Interviewer: How does a nanobody grip a surface made mostly of loops, where prolines and aromatic rings sit among charged side chains? The target is tRNA pseudouridine synthase A from the Terrabacteria group: MRTIKLILAYDGTAYAGFQRQPNGITIQQRLEEALRAVTGEPDLRIGAAAGRTDAGVHARGQVVHLRTYATIPIDRWPAALNGHLPDDIAVIGAEEAPPDFHARYWAREKRYRYTFCLSPYRLPMARLYSYHWHRPVDVDAMRRAAALLVGRHDFAAFRATGGSARTTVRTITRLTLTEEPPFLHLDVTADGFLYNMVRIIAGTLLEVGAGRRSLDRVAQALRHGRREDAGRTLPPHGLCLEEVVYGDGPSIPPWAAEAAPDVDLEP

The starting nanobody, numbered sequentially rather than by an antibody scheme, is: EVQLVESGGGLVQAGGSLRLSCVASGIITDENLLAWYRQPPGNERDWVATIYGEATRYADSVKGRFTVSRDNAKNTLYLQMNSLEPEDTATYYCWDFDNAIWGQGTLVTVSS

Predicted structure:
Amino acid sequence: MRTIKLILAYDGTAYAGFQRQPNGITIQQRLEEALRAVTGEPDLRIGAAAGRTDAGVHARGQVVHLRTYATIPIDRWPAALNGHLPDDIAVIGAEEAPPDFHARYWAREKRYRYTFCLSPYRLPMARLYSYHWHRPVDVDAMRRAAALLVGRHDFAAFRATGGSARTTVRTITRLTLTEEPPFLHLDVTADGFLYNMVRIIAGTLLEVGAGRRSLDRVAQALRHGRREDAGRTLPPHGLCLEEVVYGDGPSIPPWAAEAAPDVDLEP
Amino acid sequence: EVQLVESGGGLVQAGGSLRLSCVASGIITDENLLAWYRQPPGNERDWVATIYGEATRYADSVKGRFTVSRDNAKNTLYLQMNSLEPEDTATYYCWDFDNAIWGQGTLVTVSS
């Protein structure tokens, strides 16, 4: 029995999210079909993914683990799997992992990028991978608001309903805005994320940049934890899971160690 | 529905030993990924040891002193703790990665 770590990239546009479910085609479903074809193990399932990206969310660096009896040399796994995957999903890396490796619970941090397209007109070639905004924004104001969100806070205001997390305290270690005109990239690195958290942060910062939300209102969102104090949840197509960072062993954050097992697992 | 129940905690003098047990209400096999964690008073929960099949892993702070094991016939995970130090004082929890559940914990107090 081997434990394999896979690194995935995918365009989420055509998918009902990462997690296998009965009501739509998902990244997990396509990946498990490819895994079964390559390994000949008809019941093979992945153990976990580092992040369960929602419908329409992309990834450049999703991580999964699986356990298998297959004897395929590790360097052959990407090519073997990619031959059985559609063009919008790719395995971009594979590694032998320790027997107890866990893609979710060993993750120390994850980095998401939300991309805005700041142009007076839509850019059709960018429409699937960025959120178009046609009015001027004050990026420096957005950076000042971002600075308030860095660190350990109760992020209850930045959680959509329907998430199953029992605690809302998280640590954002880095929150940066990078200009590559016509694009503005918001990079968020944290120890964990609440449901729609990055999309709500992106919406909140955009409202600040557009002059529609004050820094005091952002501070109130952190103090009071009320969803109405935060901005609009932006569409998923601007969001991409960029990277998952691992240490040398298990790294369950305190909030993941609390009661409901829940946030990244099936109902 | 799987439940985990820890036992075997108590008061022990520094240098002493204890053996903790974690009994699962469901079947445990070599394919279950199981662990021990501990929460010192006023601190966050820390990883202690992991077991998967015959593979074991230990936090640096307990390596050489603690041993994790399982008895699949009894659906039980064990933690043998030797050469206990006051810094080992904590509530000890077992964790099942596959079902994502915790036990309720057992308190270990190491007196100087």

Designer: It has to cover nonpolar patches without burying charges unpaired. All structures and binding effects here come from computer prediction, not from experiment.

Interviewer: Round one is p.Phe97Tyr, in the binder's CDR3. What happens?

Designer: It is predicted to bind far worse. Phe97 rests against the target's His102, Tyr105 and Ile252, whereas the variant has no reliable placement. The added hydroxyl may lack room or a partner.

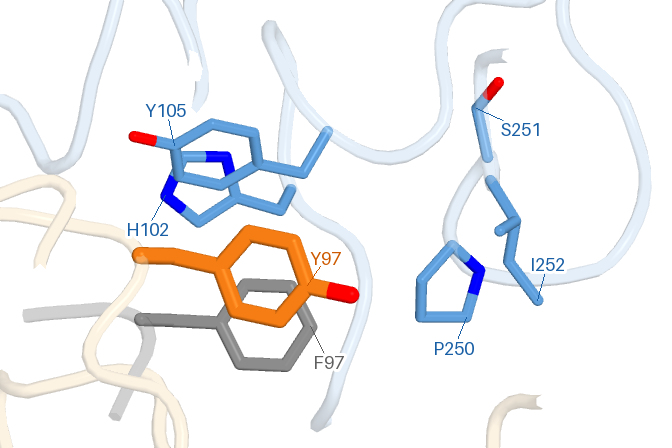
The site of p.Phe97Tyr with target His102, Tyr105 and Ile252, showing old side chains in gray, new in orange and target residues in blue. Only one of the repeated predictions is pictured each time, with dashes for its possible hydrogen bonds; only those that persist from model to model count as bonds in the text.

Interviewer: And p.Ala55Tyr, in CDR2?

Designer: That is predicted to bind better and becomes the current lead. Alanine reaches only target Pro99, while tyrosine also covers Asp100. Aromatic rings sit well against proline, and the broader coverage probably helps.

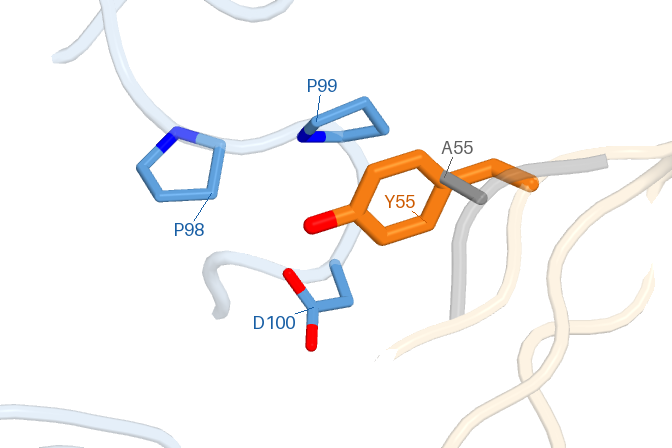
The p.Ala55Tyr mutation with target Pro98, Pro99 and Asp100.

Interviewer: What about p.Leu33Arg, in CDR1?

Designer: Predicted binding is far worse. Leu33 lies against target Asp100, but arginine, despite its complementary charge, yields no trustworthy complex. Perhaps it is too long, or too near the target's Arg67.

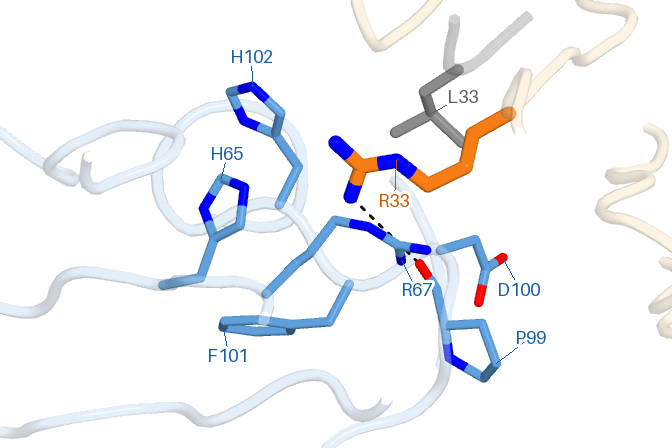
The site of p.Leu33Arg with target Arg67, Asp100 and His102.

Interviewer: Next, p.Glu31Asp in CDR1 with p.Tyr55Ala?

Designer: The pair is predicted to bind worse. Neither acid at binder position 31 touches the target consistently, and Ala55 gives up the contact with target Asp100. Undoing round two plausibly contributes.

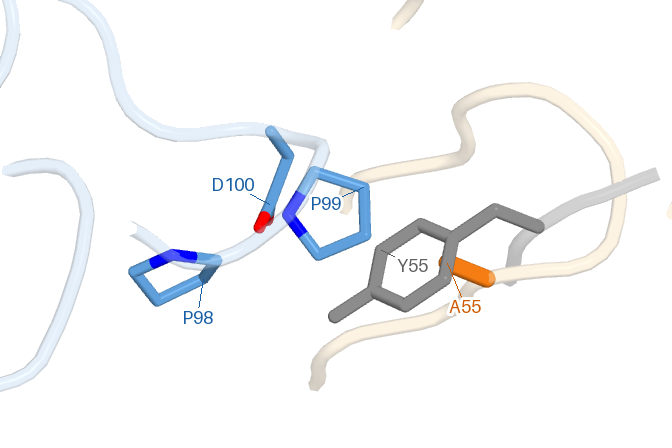
The p.Tyr55Ala mutation with target Pro98, Pro99 and Asp100.

Interviewer: How does p.Tyr52Arg fare, in CDR2?

Designer: It is predicted to bind better and takes over as the current lead. Tyr52 leans on target Arg67 and Pro99. Arginine stays against Arg67 and hydrogen-bonds to the Pro99 backbone. Meanwhile, binder Glu31 gains a salt bridge to Arg67, which may offset having like charges so close.

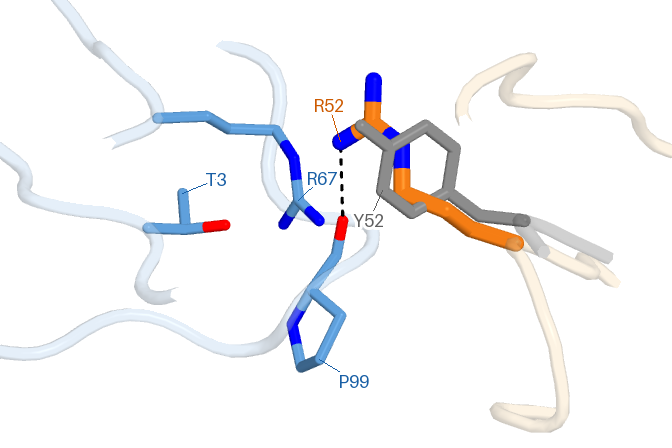
The p.Tyr52Arg mutation with target Thr3, Arg67 and Pro99.

Interviewer: Suppose p.Arg52Tyr comes with p.Tyr55Trp?

Designer: Together they are predicted to bind far worse. No dependable pose replaces the lead's contacts with target Arg67, Pro99 and Asp100. Neighboring bulky rings might crowd each other, but tryptophan's own effect is unclear.

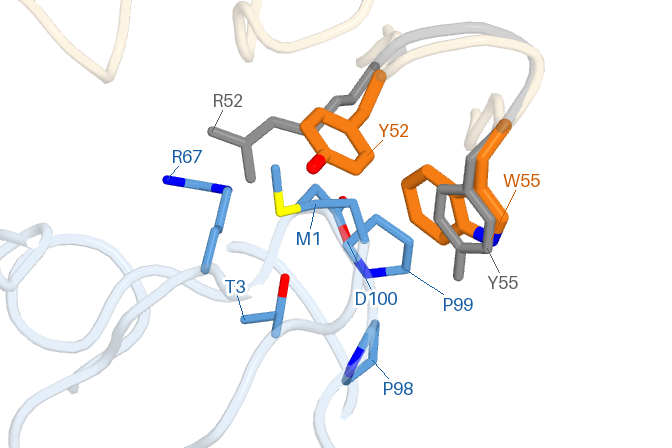
The sites of p.Arg52Tyr and p.Tyr55Trp with target Arg67, Pro99 and Asp100.

Interviewer: And p.Glu31Ser with p.Tyr55Ala?

Designer: Far worse binding is predicted, and the binder's position becomes uncertain. Serine cannot form Glu31's salt bridge to target Arg67, and alanine lacks tyrosine's reach toward Asp100. Either loss could matter.

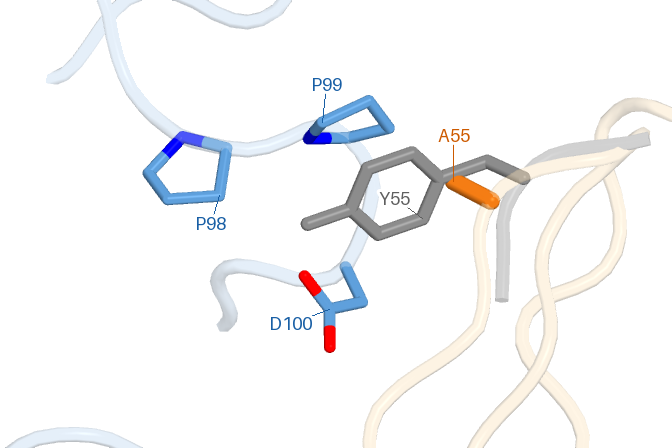
The site of p.Tyr55Ala with target Pro98, Pro99 and Asp100.

Interviewer: What does p.Arg57Phe do, in CDR2?

Designer: It is predicted to bind far worse. Arg57 lies against target Pro98 and Asp100, forming a salt bridge with the latter. Phenylalanine cannot pair with that acid, which may be why no convincing pose emerges.

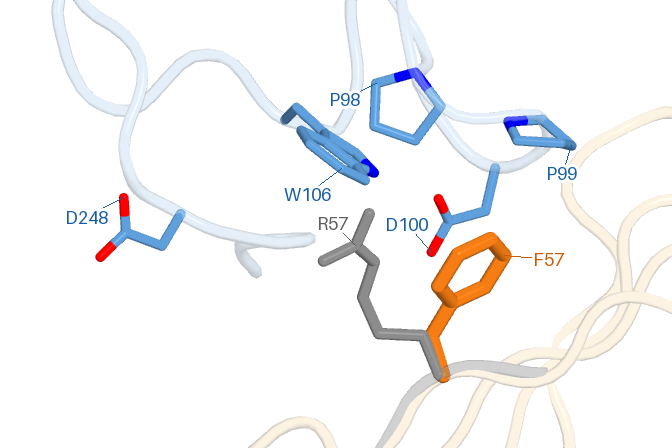
The p.Arg57Phe variant laid onto the earlier design's pose, with target Pro98, Asp100 and Trp106.

Interviewer: And p.Arg57Lys?

Designer: This too is predicted to bind far worse. Lysine keeps the salt bridge, and binder Tyr55 gains a hydrogen bond to target Asp100, but arginine's packing against Pro98 and Asp100 disappears. Its broad, flat guanidinium group seems to offer more than charge.

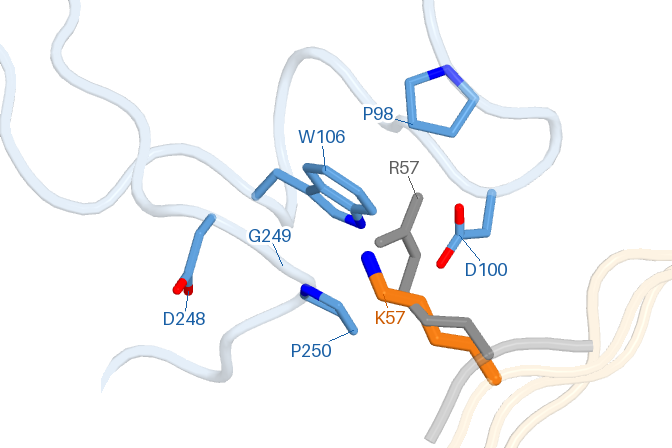
The p.Arg57Lys mutation with target Pro98, Asp100 and Trp106.

Interviewer: How about p.Glu31Thr with p.Tyr55Ala?

Designer: The prediction is far worse binding, without a settled pose. Threonine, like serine, cannot balance target Arg67's charge. The ring covering Pro99 and Asp100 goes too, so Glu31's importance remains unresolved.

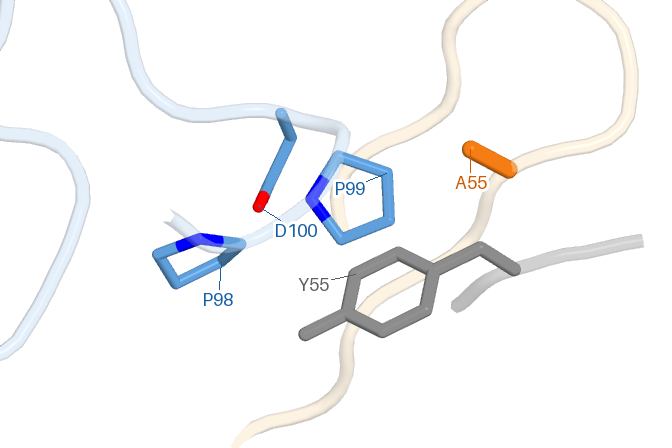
The site of p.Tyr55Ala with target Pro98, Pro99 and Asp100.

Interviewer: Then p.Thr50Asn with p.Arg52Ile, both in CDR2?

Designer: This pair is predicted to bind better and becomes the current lead. Thr50 simply touches target Asp100, while asparagine's amide adds a hydrogen bond. Isoleucine gives up the backbone bond to Pro99 but fits against Arg67, Pro99 and Asp100 without charge repulsion. Binder Glu31 lets go of Arg67, and binder Arg57 trades Pro98 for Pro250. Either mutation, or both, could explain the gain.

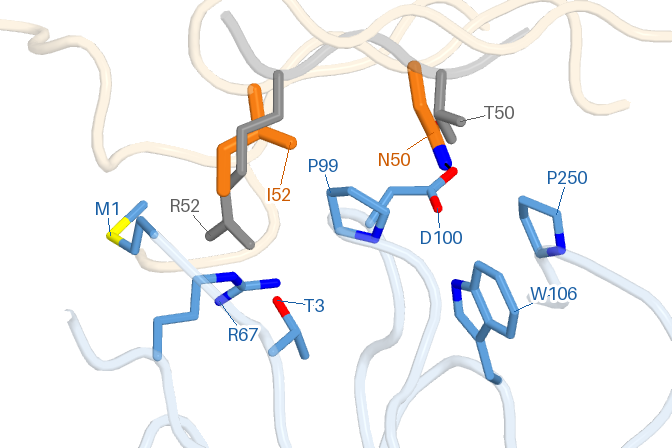
The p.Thr50Asn and p.Arg52Ile mutations with target Arg67, Pro99 and Asp100.

Interviewer: In CDR3, what about p.Phe97Gln with p.Ala100Ile?

Designer: They are predicted to bind far worse. Glutamine still meets target His102 and Tyr105, and isoleucine, like alanine, meets Pro261. Elsewhere, binder Ile52 loses Arg67 and Asp100, and binder Arg57 swaps Pro250 for Trp106. That suggests a shifted fit, attributable to neither mutation alone.

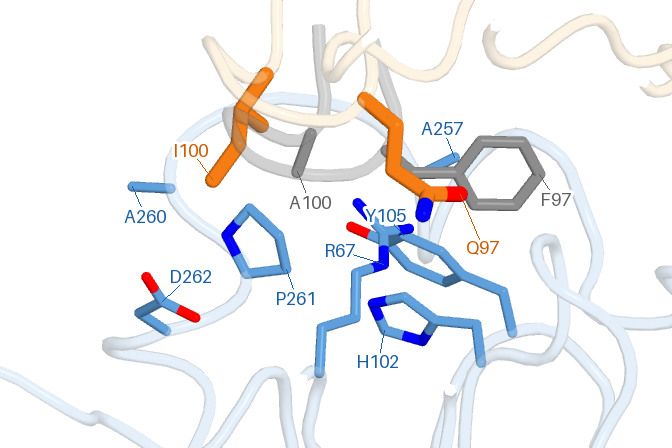
The p.Phe97Gln and p.Ala100Ile mutations with target His102, Tyr105 and Pro261.

Interviewer: And p.Glu31Ile with p.Phe97Gly?

Designer: Predicted binding is again far worse. Glu31 only grazes target Tyr69, whereas isoleucine contacts Met1. Glycine replaces the ring's packing on His102 and Tyr105 with a backbone hydrogen bond to His102, and binder Asp98 gains a salt bridge to Arg67. These additions may not repay the missing ring, though the mutations' effects are entangled.

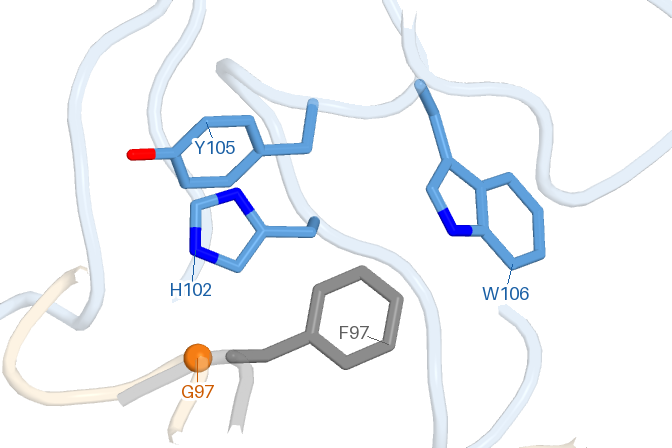
The p.Phe97Gly mutation with target His102, Tyr105 and Trp106.

Interviewer: What comes of p.Asn50Gln with p.Arg57Gly?

Designer: That variant is predicted to bind far worse and finds no credible pose. Both original residues bond to target Asp100. Glycine removes the salt bridge, and glutamine's extra length may misplace the amide.

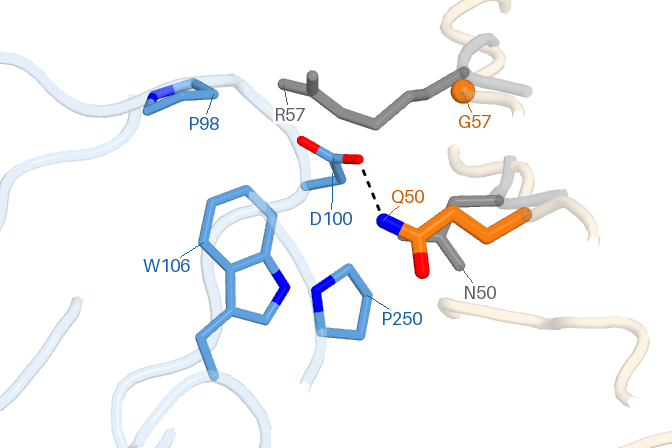
The sites of p.Asn50Gln and p.Arg57Gly with target Asp100, Trp106 and Pro250.

Interviewer: And p.Tyr55Phe?

Designer: It is predicted to bind worse. Both rings cover target Pro99 and Asp100, so the contacts don't explain the hydroxyl's apparent value.

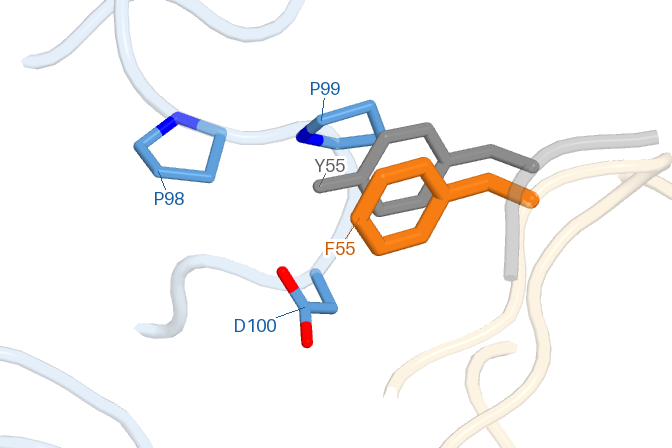
The p.Tyr55Phe mutation with target Pro98, Pro99 and Asp100.

Interviewer: What about p.Ile52Tyr?

Designer: Binding is predicted to be far worse. Tyrosine keeps target Arg67 and Pro99 but misses Asp100, and binder Arg57 loses Pro250. With both arginine and isoleucine outperforming it, the rigid ring probably fits poorly here.

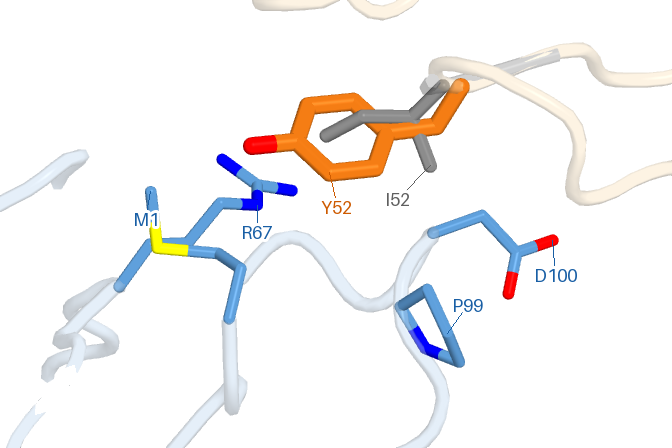
The p.Ile52Tyr mutation with target Arg67, Pro99 and Asp100.

Interviewer: Which design is best overall?

Designer: The round eleven design, carrying p.Thr50Asn, p.Tyr52Ile and p.Ala55Tyr. It has a confidently modelled interface and is predicted to bind far better than the start. Its sequence is: EVQLVESGGGLVQAGGSLRLSCVASGIITDENLLAWYRQPPGNERDWVANIIGEYTRYADSVKGRFTVSRDNAKNTLYLQMNSLEPEDTATYYCWDFDNAIWGQGTLVTVSS

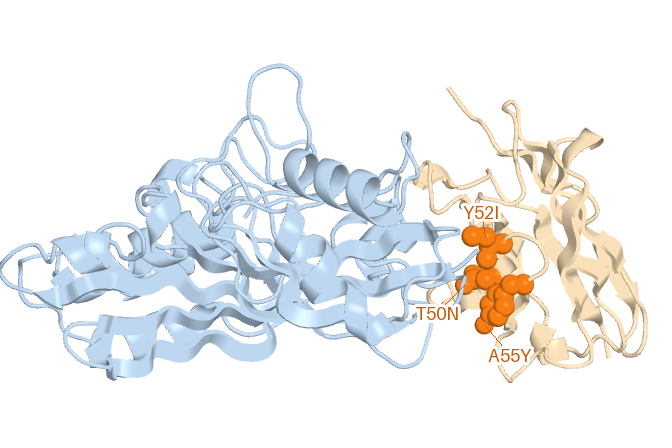
The final complex, with the target pale blue, the binder pale orange and side chains that differ from the start as orange spheres.

Interviewer: So what does this target want?

Designer: The predictions favor surrounding target Asp100 with the binder's Arg57 for a salt bridge and packing, Asn50 for a hydrogen bond, and Leu33 for nonpolar contact. They favor aliphatic Ile52 beside target Arg67 and Pro99, Tyr55 over Pro99, and Phe97 against His102 and Tyr105. The binder's Tyr37, Trp47, Trp95 and Trp102 supply aromatic packing along the target's stretch from Pro250 to Ala257, with Trp95 also meeting Tyr105, though none is varied here.

On the binder, the predictions argue against arginine at 33, tyrosine at 52, trimming Tyr55, or replacing Arg57 or Phe97. Even lysine for arginine and tyrosine for phenylalanine are predicted to bind far worse, so similar chemistry is no guarantee of fit.